Interviewer: The target is a GAF domain-containing protein from Actinomycetes.

Target sequence: MRSRVVPDDGRRAVGRALALGVVGVGGRLDAEPADLAAAVAAVATRHDERTAARLERFAAVPDGAEAWTRDADGVFHRGVLTGGWRHDPDPLAWELDLTHVRPCRWDAAAPPPAVVEAFARGGLNFQRVRRA

Starting minibinder sequence: DKEYRVEFDEESGNYYVYEVGFEDPAAVVSKKGDEVRLLNMEFPEDEPMVARALREYFGLSEERIEAVLEDYRAFQ

In silico complex, binder last:
């Protein structure tokens, strides 16, 4: 699952994710969805089918899956997904485009070379290491 | 066949492959001299479109395209 690196807003979203113990994807909605299926349908309409597919795949990732992120200080964090999708109704989540989240246990960790390489090449933020 | 476009990002030095009609890139490609690498591809279903971009935009032979894709899969 992925989130694009953006200037200050991207860094604030990572900071919130680490502070709250979540990992997430974007896809702002105008109303609270009743469940995941409603959220996916609403994202498809409000944004596009690609964004909806991203949300659907994010929600389908098994618990125990690994994620990586790099904070504003350049410190890498390893995350493990511990639960299912939920919609975060907090206005700050909306402001930061981090409204679709899953619980995630983060720990600062030395990244494997593959993770360092992915972040150094300017790839998408919130890198998921699928081989792990 | 999905329509695509390629945008060179001067800041990162990488090429972003978009499916036409979508805001976010489907793939990120690096080109340094003659070396071409697929750095990221969002969905497995994007591979045919990305392969077409490697052939049409980046000018790679079929053999080199397969090598690029195999390199990416091994990284996964």
């Amino acid at each position: 699952m992925r989130s694009r690196v953006v200037p200050d807003d991207g860094r604030r979203a990572v900071g919130r994710a680490l502070a709250l113990g979540v990992v997430g994807v974007g896809g702002r909605l105008d109303a609270e969805p009743a469940d995941l299926a409603a959220a996916v349908a609403a994202v498809a309409t409000r944004h596009d089918e690609r964004t909806a597919a991203r949300l659907e795949r994010f929600a389908a990732v098994p618990d125990g899956a690994e994620a990586w992120t790099r904070d504003a200080d350049g410190v890498f964090h390893r995350g493990v997904l511990t639960g299912g999708w939920r919609h975060d109704p907090d206005p700050l989540a909306w402001e930061l485009d981090l409204t679709h989240v899953r619980p995630c246990r983060w720990d600062a960790a030395a990244p494997p070379p593959a993770v360092v390489e992915a972040f150094a090449r300017g790839g998408l933020n919130f890198q998921r290491v699928r081989r792990a | 066949d999905k329509e695509y476009r390629v945008e060179f990002d001067e800041e990162s030095g990488n090429y972003y492959v978009y499916e036409v009609g979508f805001e976010d890139p489907a793939a990120v490609v690096s080109k340094k001299g003659d070396e071409v690498r697929l750095l990221n591809m969002e969905f497995p279903e994007d591979e045919p479109m990305v392969a077409r971009a490697l052939r049409e935009y980046f000018g790679l032979s079929e053999e080199r395209i397969e090598a690029v894709l195999e390199d990416y899969r091994a990284f996964q």

Designer: Every structure and outcome here is a prediction, and none rests on a measurement.

Interviewer: The first trial changes the binder with F22W, E42L and D46S. What happens?

Designer: F22 rests against target D48, E49 and R50. E42 forms salt bridges with target R50 and R54, and D46 with R50. Predicted affinity decreases, and the variant has no reliable placement on the target. Removing acids that face arginines is a plausible cause. The starting design remains the running best.

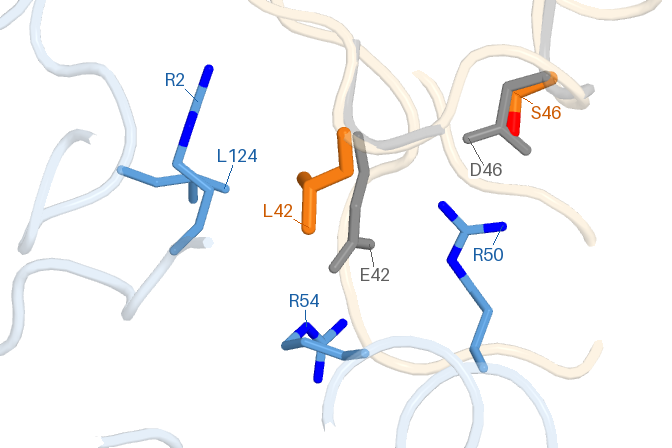
E42L and D46S overlaid on the earlier pose, with old side chains in gray, new ones in orange, and target R2, R50, R54 and L124 in blue. In every panel, a dashed line is a polar contact in that particular model; the text goes by what most predictions agree on, which may be fewer bonds.

Interviewer: What about N40H, E42R and F75W?

Designer: N40 grazes target L124, E42 pairs with R50 and R54, and F75 brushes target A114 and A118. The combination decreases predicted affinity and leaves the binding mode uncertain. An arginine facing arginines probably brings repulsion, though no change is isolated.

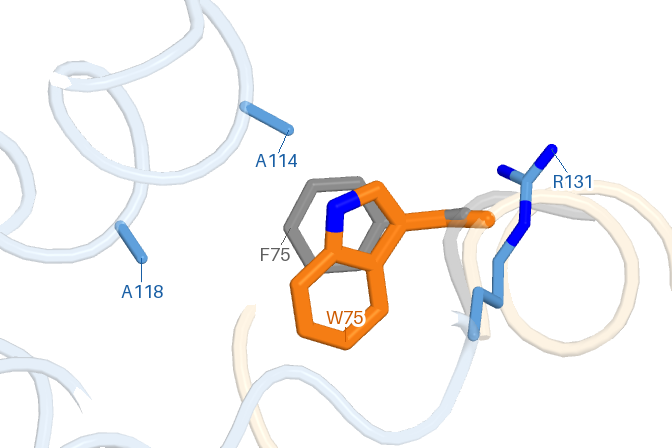
F75W overlaid on the earlier pose, with target A114, A118 and R131.

Interviewer: And L39I, E42V and Q76V?

Designer: L39 lies against target R121, E42 has its salt bridges, and terminal Q76 makes a backbone hydrogen bond with target R131. Predicted affinity decreases, with no trustworthy pose. Each variant so far loses E42, which suggests its charge matters.

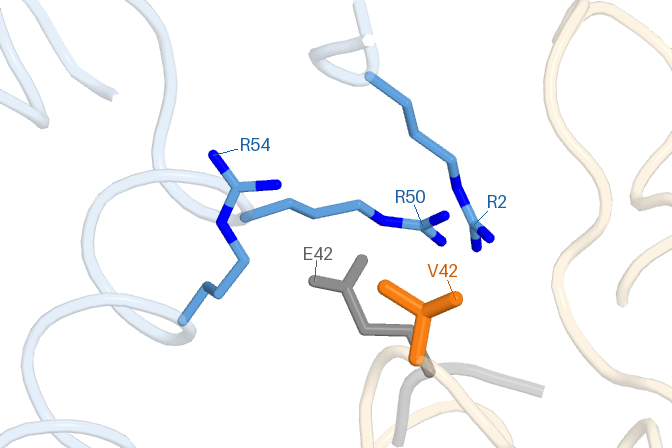
E42V beside target R2, R50 and R54.

Interviewer: How do F22A, P25Y and A74D fare?

Designer: F22 covers target D48 through R50, P25 grazes R50, and A74 has no stable contact. Predicted affinity is about level, so these changes are not kept. The binder shifts, with A22 and Y25 making only light contact. Its E23 gains a hydrogen bond to target H47 while E42 loses its bridge to R50, so gains and losses may cancel.

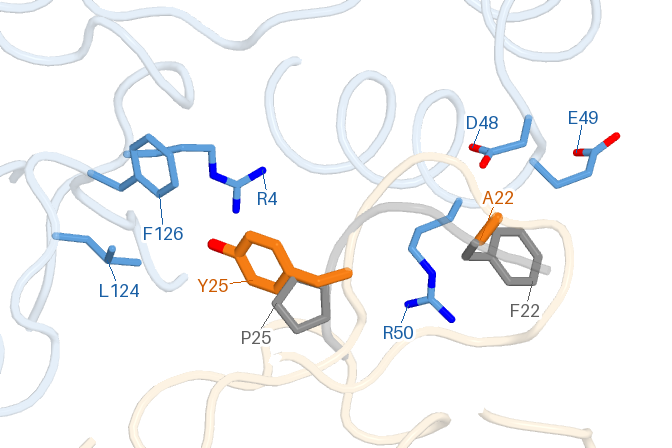
P25Y and F22A with target residues including D48, E49, R50 and L124.

Interviewer: What does E35R do alone?

Designer: E35, on the binder's fourth strand, has no lasting contact with the target. Predicted affinity decreases, and the placement becomes unreliable. Contacts don't explain this, although added positive charge may be unwelcome near an arginine-rich surface.

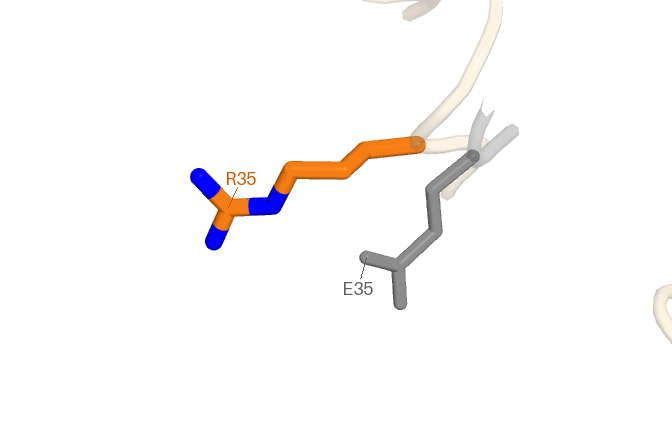
E35R overlaid on the earlier pose, with no target residue near enough to draw.

Interviewer: Next come D24E, A74T and F75P.

Designer: Loop residue D24 pairs with target R54. In the binder's second helix, A74 has no steady partner and F75 brushes target A114 and A118. There is a decrease in predicted affinity, and no convincing complex emerges. Proline may disrupt the helix, or the longer acid may fit poorly.

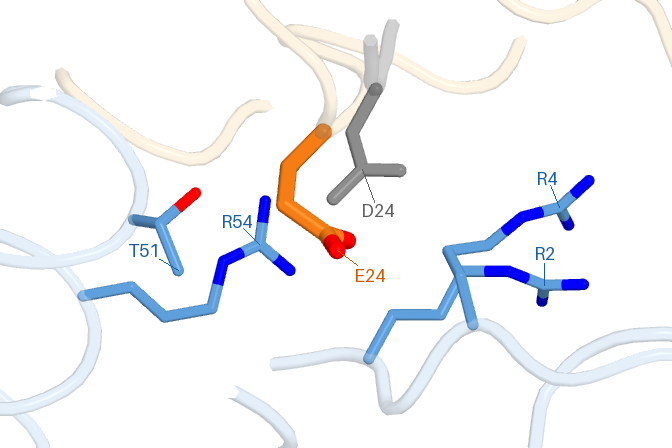
D24E with target R2, R4, T51 and R54.

Interviewer: What follows from F22E, L39Q and D46W?

Designer: F22 sits on target D48 through R50, L39 leans on R121, and D46 pairs with R50. Predicted affinity decreases, without a dependable pose. Losing two hydrophobic side chains and a salt bridge could all contribute.

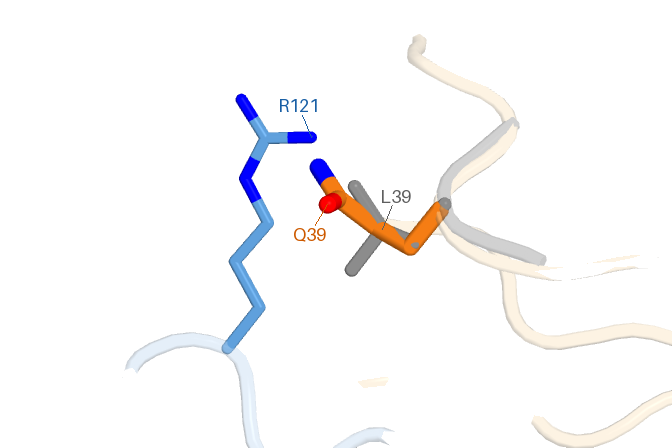
L39Q overlaid on the earlier pose beside target R121.

Interviewer: And E19Q, E45A and D46P?

Designer: Binder E19 and D46 both pair with target R50, and E45 with target R57. These changes decrease predicted affinity and leave the docking unresolved. The likely cost is lost charge pairing, though proline could also disturb the first helix.

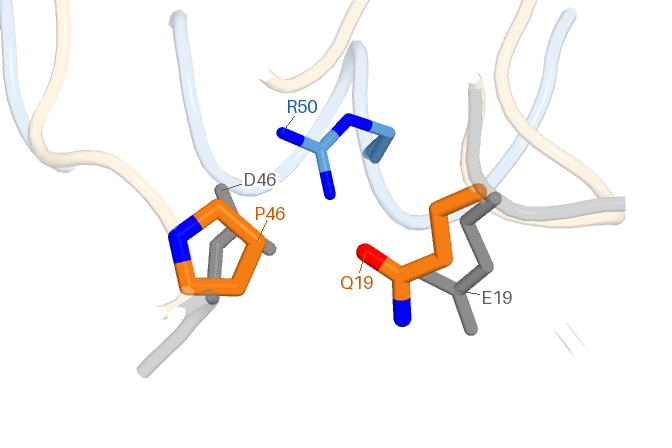
E19Q and D46P overlaid on the earlier pose around target R50.

Interviewer: What about D24E with Y72F and F75R?

Designer: D24 bridges to target R54, Y72 lacks a consistent contact, and F75 lightly meets target A114 and A118. Predicted affinity decreases, again with no clear placement. D24E now appears in two losses, but both also replace F75, so the cause stays open.

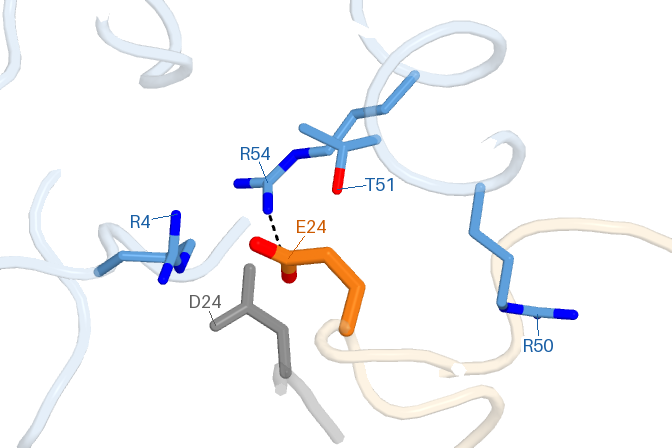
D24E with target R4, R50, T51 and R54.

Interviewer: What does F43W do alone?

Designer: F43, in a binder loop, lies against target helix residues R50, A53 and R57. Predicted affinity increases greatly, making this the running best. W43 contacts A53 and R57, and the binder shifts. Its E23 now touches and hydrogen-bonds to target H47, and E42 adds a bridge to R57. The larger ring may help by reseating the binder.

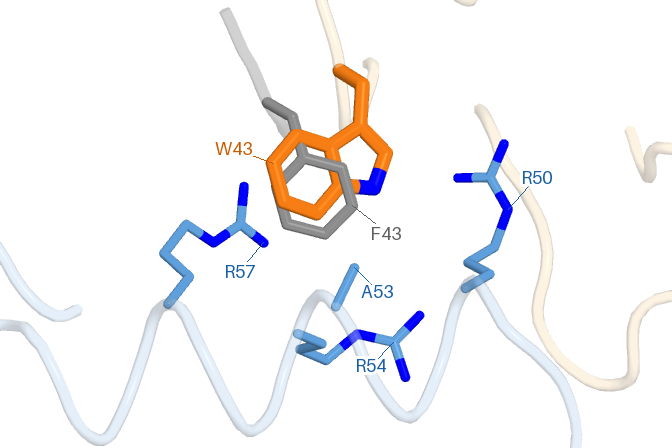
F43W against target R50, A53, R54 and R57.

Interviewer: On that design, how do F22A, V36F and F75W fare?

Designer: Here F22 touches target D48 and R50, V36 has no stable contact, and F75 rests on target E117, A118 and R121. A large increase in predicted affinity follows, and all three changes join F43W in the running best.

W75 extends its coverage to target A114, A22 still touches R50, and F36 finds no steady partner. Binder D24 gains a hydrogen bond to target N125, and N40 to the backbone of G122, while E42 loses R57. Tryptophan's broad ring plausibly suits alanine and the carbon stems of the charged side chains. The credit can't be divided, however, and F75W also belongs to the earlier losing variant with N40H and E42R.

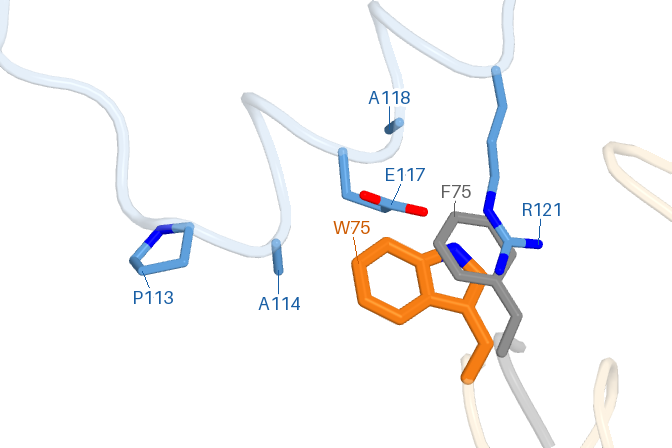
F75W with target P113, A114, E117, A118 and R121.

Interviewer: Next come A22G, R37Y and E42Q.

Designer: A22 touches target R50, binder R37 sits near the similarly charged target R121, and E42 bridges R50 and R54. Predicted affinity decreases sharply. G22 only skims target D48, Y37 makes no lasting contact, and Q42 offers just a hydrogen bond to R50. The bonds to target N125 and G122 vanish too. Losing the salt bridges probably outweighs any relief from repulsion.

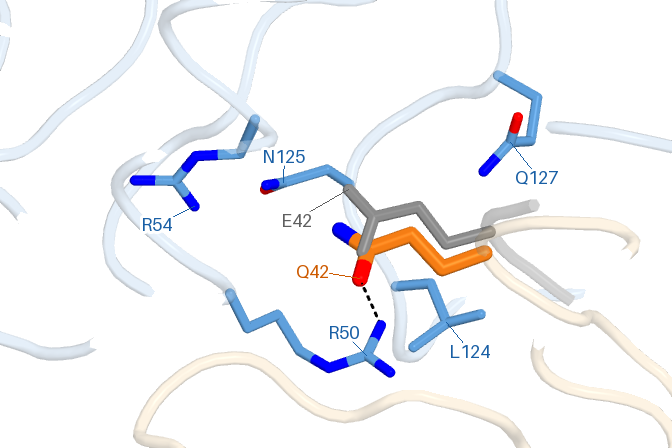
E42Q with target R50, R54, L124, N125 and Q127.

Interviewer: What about N40Q, M41F and W75V?

Designer: N40 bonds to the backbone of target G122 and touches L124, M41 grazes L124, and W75 covers target A114, E117, A118 and R121. The decrease in predicted affinity is large. In a shifted pose, Q40 bonds to target G123 instead, F41 makes a backbone hydrogen bond with target R2, and V75 loses A114 and A118. New salt bridges form, but hydrogen bonds from binder D24 and L39 disappear. Valine may be too small here, though the other changes could share the blame.

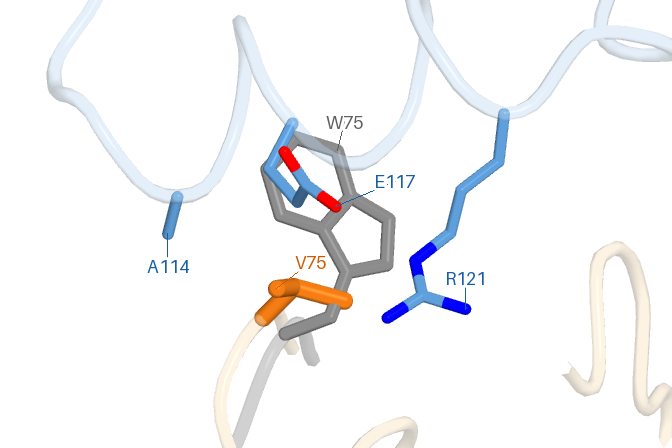
W75V with the old binder overlaid on the new pose, beside target A114, E117 and R121.

Interviewer: And E19L, E45D and D46L?

Designer: E19 and D46 pair with target R50, and E45 with R57. Predicted affinity decreases steeply, and no credible pose remains. Leucines cannot balance R50's charge, and the shorter aspartate may struggle to reach R57.

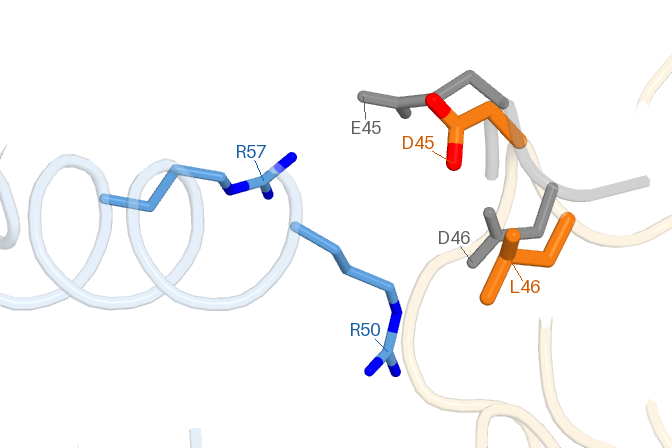
E45D and D46L with target R50 and R57.

Interviewer: What does P25R do alone?

Designer: P25, in a binder loop, now rests on target L124. This change decreases predicted affinity. R25 keeps that contact and bonds to the backbone of target G123. However, binder W43 loses R50 and R54, and E42 replaces E45 in pairing with R57. Added positive charge or a looser loop may unsettle the interface.

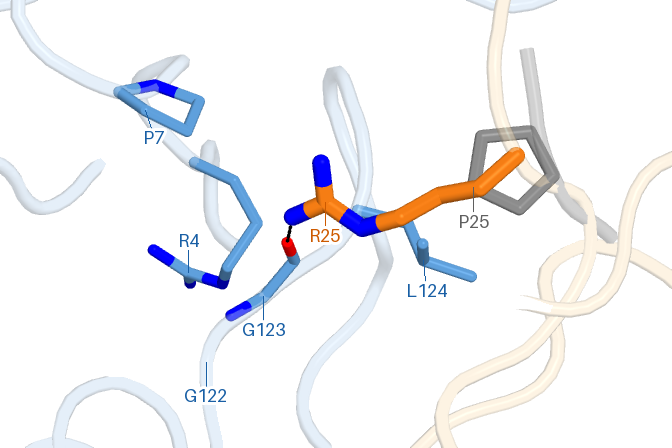
P25R with target R4, P7, G122, G123 and L124.

Interviewer: What happens with W43F?

Designer: W43 lies across target R50, A53, R54 and R57. Predicted affinity is essentially unchanged, and the running best keeps tryptophan. F43 reaches the same residues, so tryptophan's earlier advantage seems to depend on context. With F22A, V36F and F75W present, either ring serves.

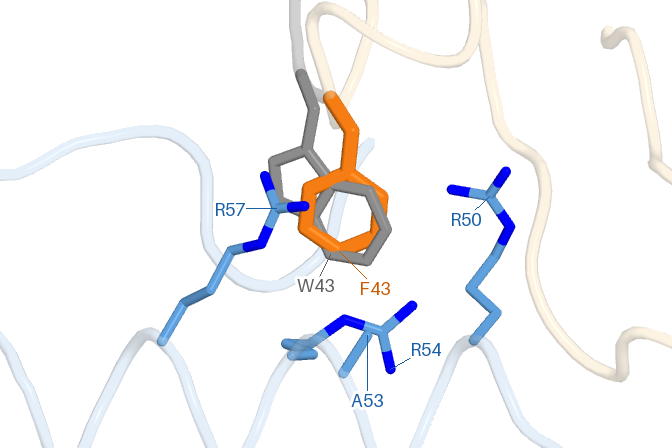
W43F against target R50, A53, R54 and R57.

Interviewer: Which design is best overall?

Designer: The one carrying F22A, V36F, F43W and F75W. Its predicted affinity is far above the start's, and its interface is modelled with confidence.

Its sequence: DKEYRVEFDEESGNYYVYEVGAEDPAAVVSKKGDEFRLLNMEWPEDEPMVARALREYFGLSEERIEAVLEDYRAWQ

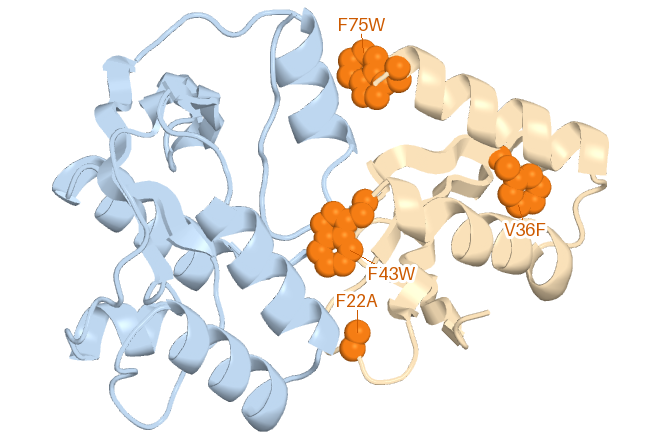
The whole final complex, with the target pale blue, the binder pale orange and side chains that differ from the start as orange spheres.

Interviewer: What does this target want from a binder?

Designer: The predictions favor acids facing its arginines: binder E19 and D46 at R50, E42 at R50 and R54, E45 at R57, and D24 at R2 and R54. They also favor aromatic rings against its helices, with tryptophan or phenylalanine at binder position 43 and probably tryptophan at 75. The target's loop from G122 to N125 takes hydrogen bonds from binder N40 and D24 and nonpolar contact from P25 and V28. Binder L39 rests on target R121, and alanine suffices at position 22.

They disfavor removing those acids, introducing arginine at binder positions 25 or 35, and putting valine, proline or arginine at 75. Only the warnings at 25 and 35 come from single changes; the others are inferred from combinations.